Nanobody variants against a phytocyanin domain-containing protein from Pteridaceae

Target sequence: MEGGLPFLVLLLNLYVGLSAASTFKVGGDAGWALNVDMQAWADSQRFYPGDVLEFDYNKEAHDVVEVTEEGFERCTAEDAIATFRSGADRIALQTESTRYFICSVPGHCPAGMKVRIQTV

Starting nanobody and first template, numbered sequentially like the target: QVQLQESGGGLVQPGGSLRLSCAASGSISSFNVLGWYRQDPGKGRELVALIESSGSTFYAGSVKGRFTISRDNAKNTVYLEMSSLKPEDTAVYYCNANRFLSGGGGADFWGQGTQVTVSS

Modelled complex:
Amino acid sequence: MEGGLPFLVLLLNLYVGLSAASTFKVGGDAGWALNVDMQAWADSQRFYPGDVLEFDYNKEAHDVVEVTEEGFERCTAEDAIATFRSGADRIALQTESTRYFICSVPGHCPAGMKVRIQTV
Amino acid sequence: QVQLQESGGGLVQPGGSLRLSCAASGSISSFNVLGWYRQDPGKGRELVALIESSGSTFYAGSVKGRFTISRDNAKNTVYLEMSSLKPEDTAVYYCNANRFLSGGGGADFWGQGTQVTVSS
């Protein structure tokens, strides 16, 4: 058997592997921090169900709070949907949706530590 | 427990300069975030500048390049150097100190404010 079938099986496996979910580090190389254009980072990519967001940050300086659209616009965590504090939070994007995340440390959300994630 | 007292406000001509001071009744070295906010009559309070314990700073776009936040831990004082002042900088300026704890139980302290008026 001169190489044809094993080569085709290898290509098929590589193709299927490319359909796997992606993990995105929120904020890119800078991570979840001040002075990062979070929304430009988010808008530069596409998010699909099964993808994972990774929030990397100093847990002594920041948190991650999922909020409503109103909470996002007003930079308030009063109606928080979920709160994450590990410094390395992984959040699955399980369905088509729009989700909103802020840092609840006073001043951080108004300073730009907020992001709207649209999963299509 | 910690008292914050702003000073250095006043009436200044357009293009002028002022230095605001915020003296704390205790050590400021324990606070993760120190900041200046301002509020116009009839409007919401807005973030002006932040300085973090790391030394990292943030400035609102409307003041970037004209204002400088700094801290002196030995004097337990945070400063806002304001230059090239404009009428739209007229506001009550508030000092804020925040002790963020990742497990909760942090503290947020505000001064009583100092008036800055930029008018010919």

All structures, and all verdicts on whether an edit strengthened, weakened or maintained binding, came from computation rather than measurement.

Mutant 1. N32L/T57A/S102G/D108N was predicted to bind far worse than the template. The model found no reliable placement for it. In the template, binder Asn32 (CDR1) hydrogen-bonded to the backbone of target Glu60, while the backbones of binder Thr57 (CDR2) and Ser102 (CDR3) bonded to target Asn35 and Arg85, respectively. Leucine cannot make side-chain hydrogen bonds and glycine may have loosened CDR3, but the edits could not be assessed separately.

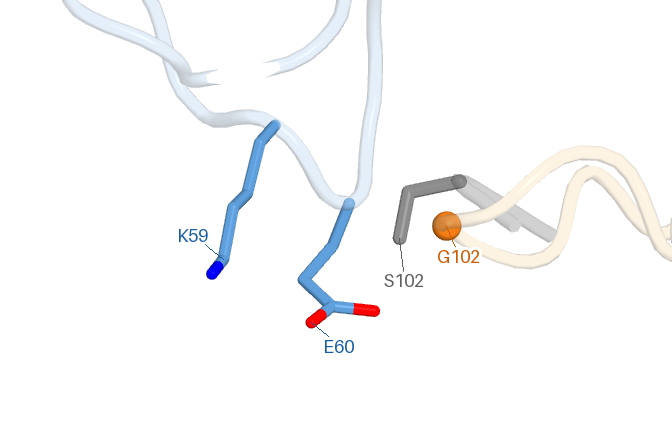
S102G is shown with target Lys59 and Glu60, with the old side chain in gray, the new in orange and target residues in blue. Dashes in these pictures mark polar contacts in a single prediction; the text goes by what most predictions agree on, which may be fewer bonds.

Mutant 2. For V33Y/F58Y/S102Q/D108M, predicted affinity was much lower. No dependable complex emerged. Binder Val33 (CDR1) had lain lightly against target Val105, Pro106 and His108, and binder Phe58 (CDR2) had rested on Ala111 in a target helix. Either tyrosine might have crowded these surfaces, although the CDR3 edits could equally have been responsible.

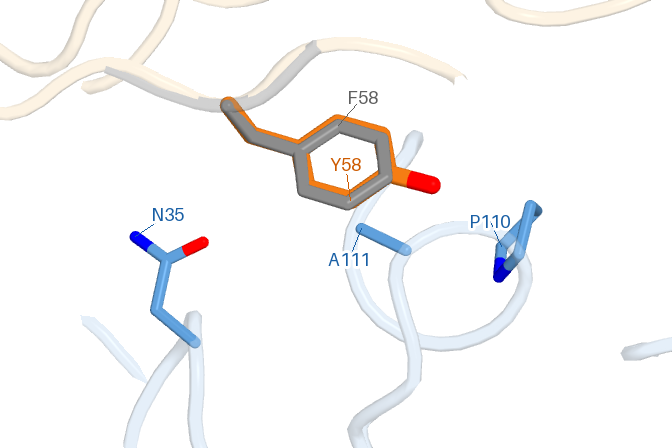
F58Y is overlaid on the earlier pose, with target Asn35, Pro110 and Ala111.

Mutant 3. L50Q made the nanobody far less likely to bind, by the model. Binder Leu50 in CDR2 had covered target Gly107, and with glutamine the binding mode became uncertain. Glycine leaves the backbone open to close packing, and a polar amide probably suited that spot less well than a nonpolar side chain.

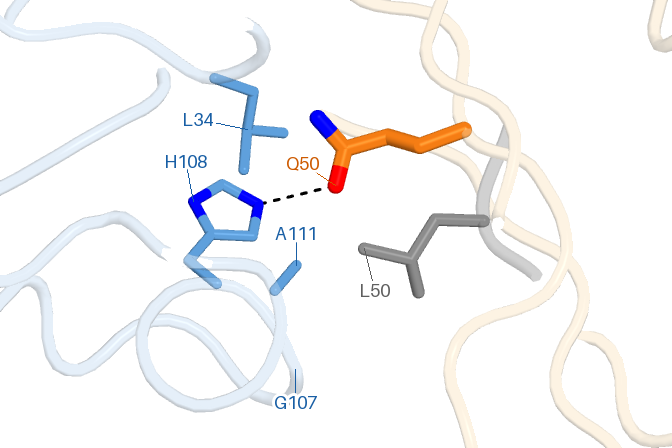
L50Q is shown with target Leu34, Gly107, His108 and Ala111.

Mutant 4. D108V, in CDR3, gave a much lower predicted affinity. Binder Asp108 had only grazed target Pro106, yet the mutant could not be placed with confidence. So light a contact did not explain the loss; an effect on the shape of CDR3 was one possibility.

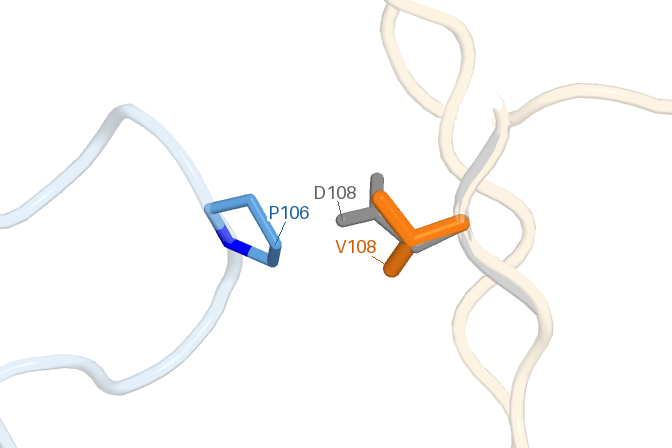
D108V is overlaid on the earlier pose, with target Pro106.

Mutant 5. The CDR3 edit N98T was predicted to bind far worse. Binder Asn98 had lain against target Pro106, whereas threonine yielded no convincing complex. Threonine branches close to the backbone and reaches less far, so it may have fitted poorly against the proline ring.

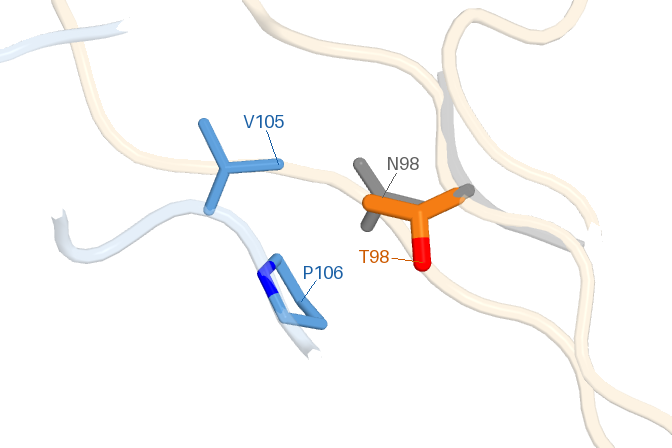
N98T is overlaid on the earlier pose, with target Val105 and Pro106.

Mutant 6. With L50N/E52G/F58Y/S102T, binding was far less likely, by the model. The position of the nanobody was left unresolved. Besides altering the residues over target Gly107 and Ala111, this set removed the side chain of binder Glu52 (CDR2), which had touched target Leu34 and hydrogen-bonded to target His108. The polar residue at position 50 echoed mutant 3, though its share of the loss was unknown.

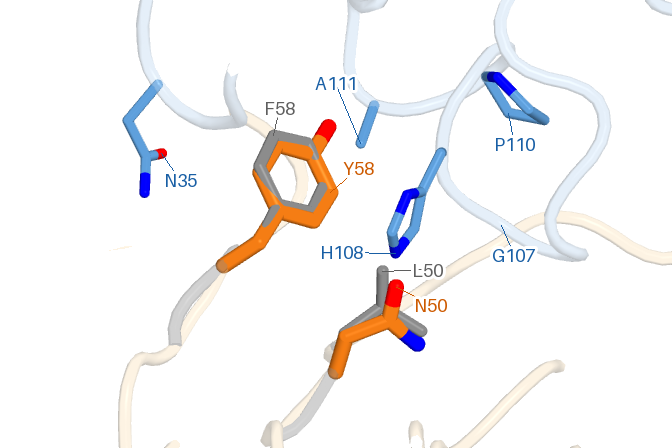
L50N and F58Y are overlaid on the earlier pose, with target Asn35, Gly107, His108, Pro110 and Ala111.

Mutant 7. Predicted affinity was much lower after F58L. The contact between binder Phe58 and target Ala111 gave way to an uncertain binding mode. Because leucine is also hydrophobic, the result suggested that the size or flat face of the ring mattered against the small alanine.

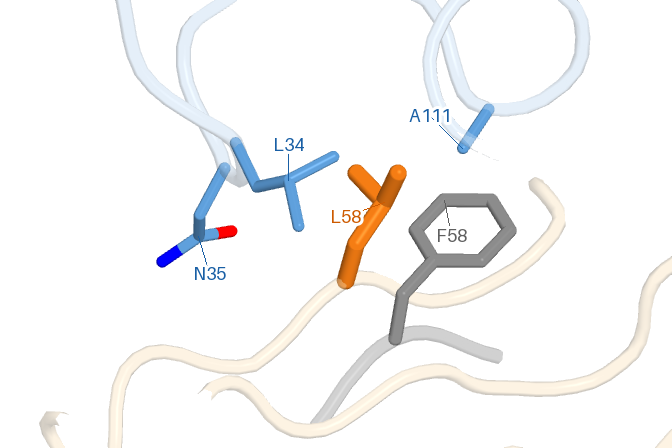
F58L is shown with target Leu34, Asn35 and Ala111.

Mutant 8. L50A/F58V/N98L/F100M was predicted to bind far worse. It had no well-defined placement. Binder Phe100 in CDR3 had spanned target Glu60, Ala61, His62, Asp63 and Val105. Replacing both aromatic rings and shortening binder Leu50 plausibly removed too much packing surface, but no individual edit could be blamed.

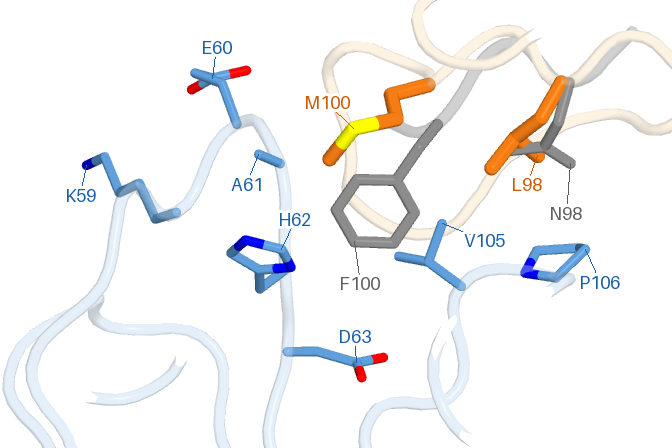
F100M and N98L are overlaid on the earlier pose, with target Lys59 to Asp63, Val105 and Pro106.

Mutant 9. By the model, E52I was far less likely to bind. No reliable complex was obtained. Isoleucine could in principle pack against target Leu34, as binder Glu52 had, but could not accept the hydrogen bond from target His108. This site therefore appeared to favor a polar tip.

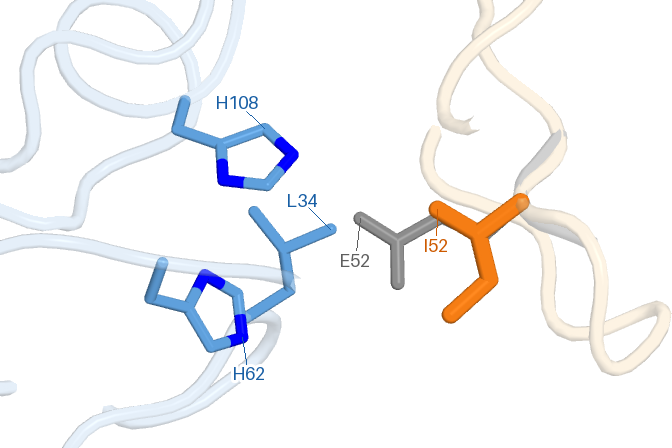
E52I is overlaid on the earlier pose, with target Leu34, His62 and His108.

Mutant 10. F100W gave a much higher predicted affinity and became the template. Like the phenylalanine, binder Trp100 lay against target Ala61, His62, Asp63 and Val105, but it exchanged the contact with target Glu60 for one with Pro106. The larger indole probably bridged these two target loops more fully.

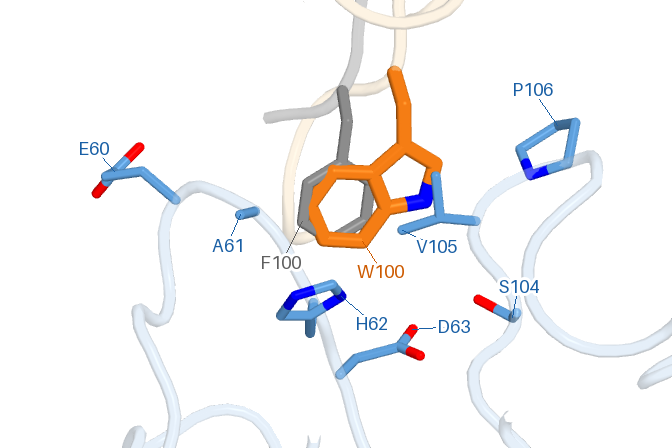
F100W is shown with target Glu60 to Asp63 and Ser104 to Pro106.

Mutant 11. N98F was predicted to bind worse than the Trp100 template. Binder Phe98 added target Val105 to the existing Pro106 contact, but the nanobody shifted. Binder Asn32 gained a hydrogen bond to target Glu60, binder Val33 met target Ala61, and framework Tyr37 bonded to the backbone of target Pro106. Meanwhile, binder Leu50 left target Gly107, and binder Glu52 lost both target Leu34 and His108. These CDR2 losses apparently outweighed the gains.

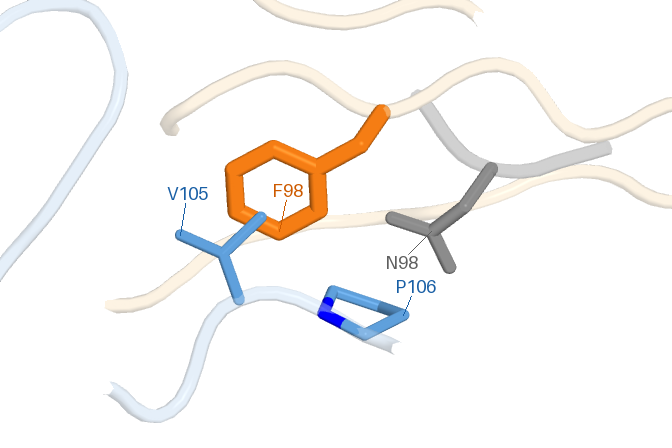
N98F is shown with target Val105 and Pro106.

Mutant 12. G106R, in CDR3, made binding far less likely, by the model. Binder Gly106 had made no lasting contact, whereas arginine hydrogen-bonded to target Ser104, including its backbone, and lay against target Val105 and Pro106. Binder Asn32 and Val33 also gained contacts. However, binder Glu52 lost its bond to target His108, framework Leu47 left target Ala111, and binder Trp100 left target Ala61. In this template, accommodating arginine seemed to cost more than it returned.

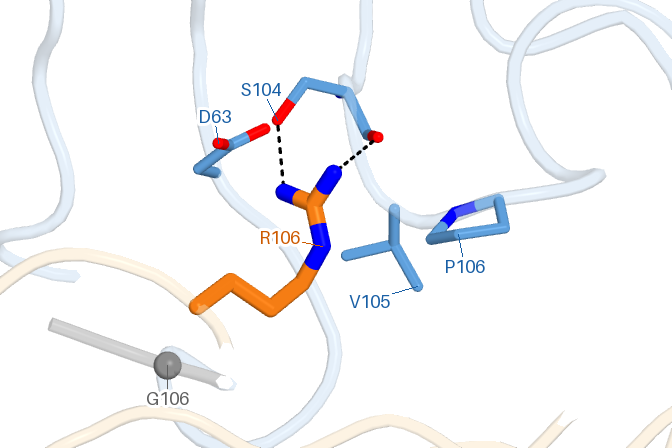
G106R is shown with target Asp63, Ser104, Val105 and Pro106, the earlier binder being laid onto the new pose.

Mutant 13. For F58I, predicted affinity was much lower. Binder Ile58 touched target Leu34 instead of Ala111. Binder Glu52 lost its own contact with that leucine, and the backbone bond from binder Thr57 to target Asn35 disappeared. As with F58L, an aliphatic residue did not replace the ring, which may have helped to seat this part of CDR2.

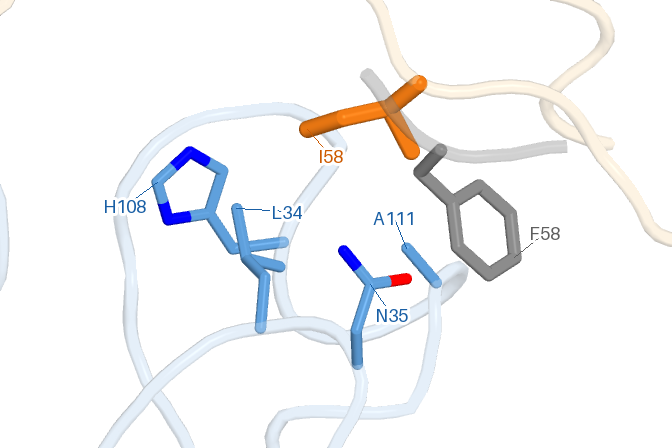
F58I is shown with target Leu34, Asn35, His108 and Ala111.

Mutant 14. W100D was predicted to bind far worse. The model could no longer settle on a complex. Aspartate lacked the broad surface that binder Trp100 had laid across the two target loops, and its negative charge may also have been repelled by target Glu60 and Asp63.

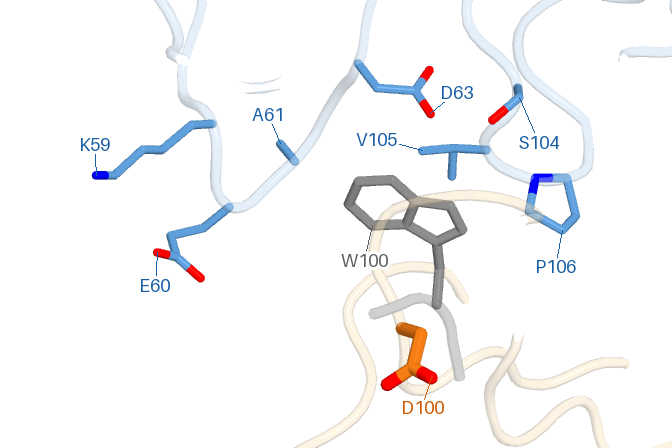
W100D is shown with target Lys59, Glu60, Ala61, Asp63 and Ser104 to Pro106.

Mutant 15. N32F/F58N/W100S/G103A was far less likely to bind, by the model. Its placement was uncertain. In the template, binder Asn32 and Gly103 (CDR3) had only brushed target Glu60 and Arg85, respectively. Losing the rings at positions 58 and 100 seemed the likelier cause, given the earlier single edits there, although this mutant did not isolate it.

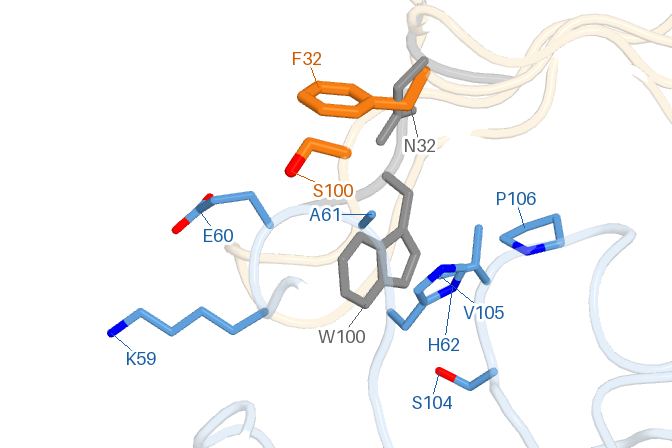
W100S and N32F are overlaid on the earlier pose, with target Lys59 to His62 and Ser104 to Pro106.

Mutant 16. Predicted affinity was higher with S56V, which joined F100W in the template. Binder Ser56 in CDR2 had made no persistent contact, whereas valine packed against target Leu34. A small hydrophobic side chain suited this leucine, and the benefit probably came from adding that contact without displacing others.

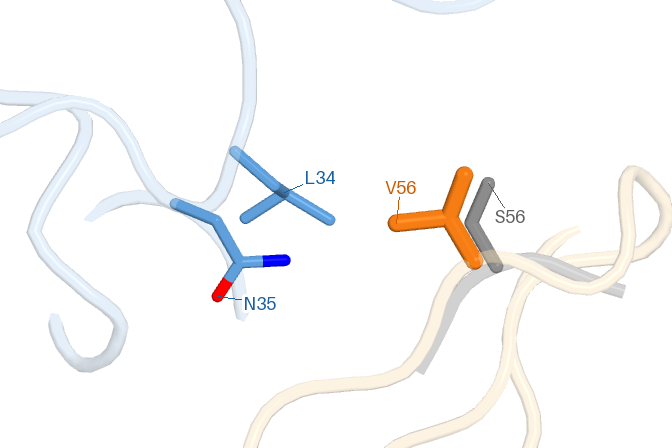
S56V is shown with target Leu34 and Asn35.

Mutant 17. V33L/N98K/S102R/G103R was predicted to bind far worse than the updated template. No trustworthy complex was found. Binder Ser102 had been in light contact with target Lys59 and Arg85, and binder Gly103 with the same arginine, so the new positive charges may have been repelled. Lysine at position 98 also brought a charge toward nonpolar target Pro106. Neither effect could be separated from that of V33L.

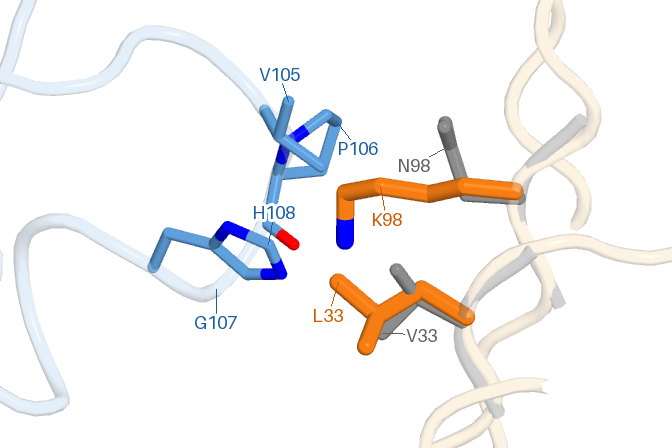
N98K and V33L are overlaid on the earlier pose, with target Val105 to His108.

Mutant 18. F31M/N32V/N98F/G106R had a higher predicted affinity and became the template. Binder residue 31 in CDR1 made no steady contact before or after, while binder Val32 packed against target Ala61 in place of the light contact with Glu60. Binder Phe98 covered target Val105 and Pro106, and binder Arg106 hydrogen-bonded to target Ser104, including its backbone. Binder Val33 settled against target Val105, and framework Tyr37 bonded to the backbone of target Gly107. Binder Trp100 gave up target Ala61, His62 and Pro106 but gained a hydrogen bond to the backbone of target Glu60.

N98F and G106R had each lowered predicted affinity alone, in a template without Val56, and each had broken the bond between binder Glu52 and target His108. Here that bond survived, as did the contacts of binder Leu47 and Leu50. This may explain the reversal, but no one edit could be credited.

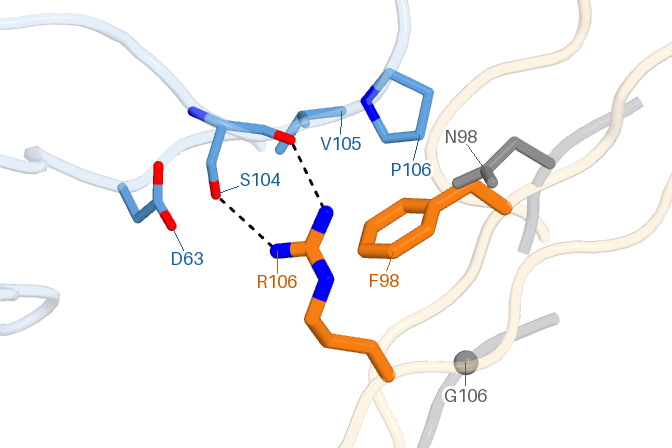
G106R and N98F are shown with target Asp63, Ser104, Val105 and Pro106.

Mutant 18 was the best design overall, carrying F31M/N32V/S56V/N98F/F100W/G106R. It was predicted to bind far better than the starting nanobody, and its interface was modelled with confidence.

Final sequence: QVQLQESGGGLVQPGGSLRLSCAASGSISSMVVLGWYRQDPGKGRELVALIESSGVTFYAGSVKGRFTISRDNAKNTVYLEMSSLKPEDTAVYYCNAFRWLSGGGRADFWGQGTQVTVSS

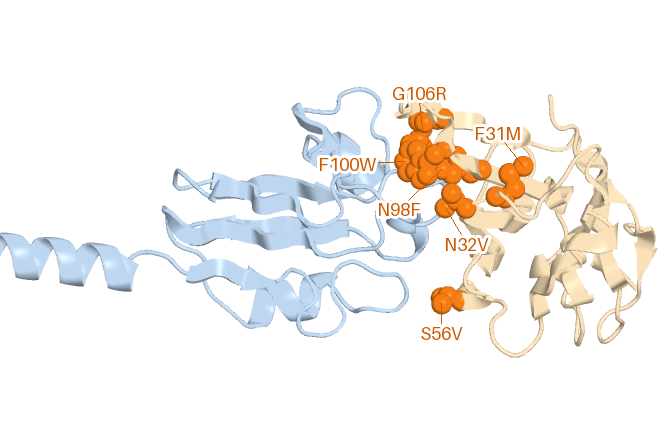
The final complex is shown with the target in pale blue, the binder in pale orange and the side chains that differ from the start as orange spheres.

The predictions favored a large aromatic residue at binder position 100, with tryptophan preferred to phenylalanine. In the final design it lay against target Glu60, Asp63, Arg85 and Val105. They also favored retaining binder Leu50 over target Gly107, the Phe58 ring over target Ala111, and Glu52 as a hydrogen-bond partner for target His108, while adding a small hydrophobic residue at position 56 against target Leu34. Framework Leu47, against target Gly107, Pro110 and Ala111, and the backbone bond from binder Thr57 to target Asn35 completed this side of the interface.

Binder Phe98 against target Val105 and Pro106, Arg106 beside target Ser104, and Val32 against target Ala61 were favored only as part of a combination that left the CDR2 contacts intact. The predictions argued against a polar residue at binder position 50, a purely nonpolar one at 52, aliphatic residues at 58, threonine at 98, a small acidic residue at 100 and valine at 108. More tentatively, they disfavored positive charge near target Lys59 and Arg85. New contacts appeared to help when they preserved the existing hold on the target from Gly107 to Ala111.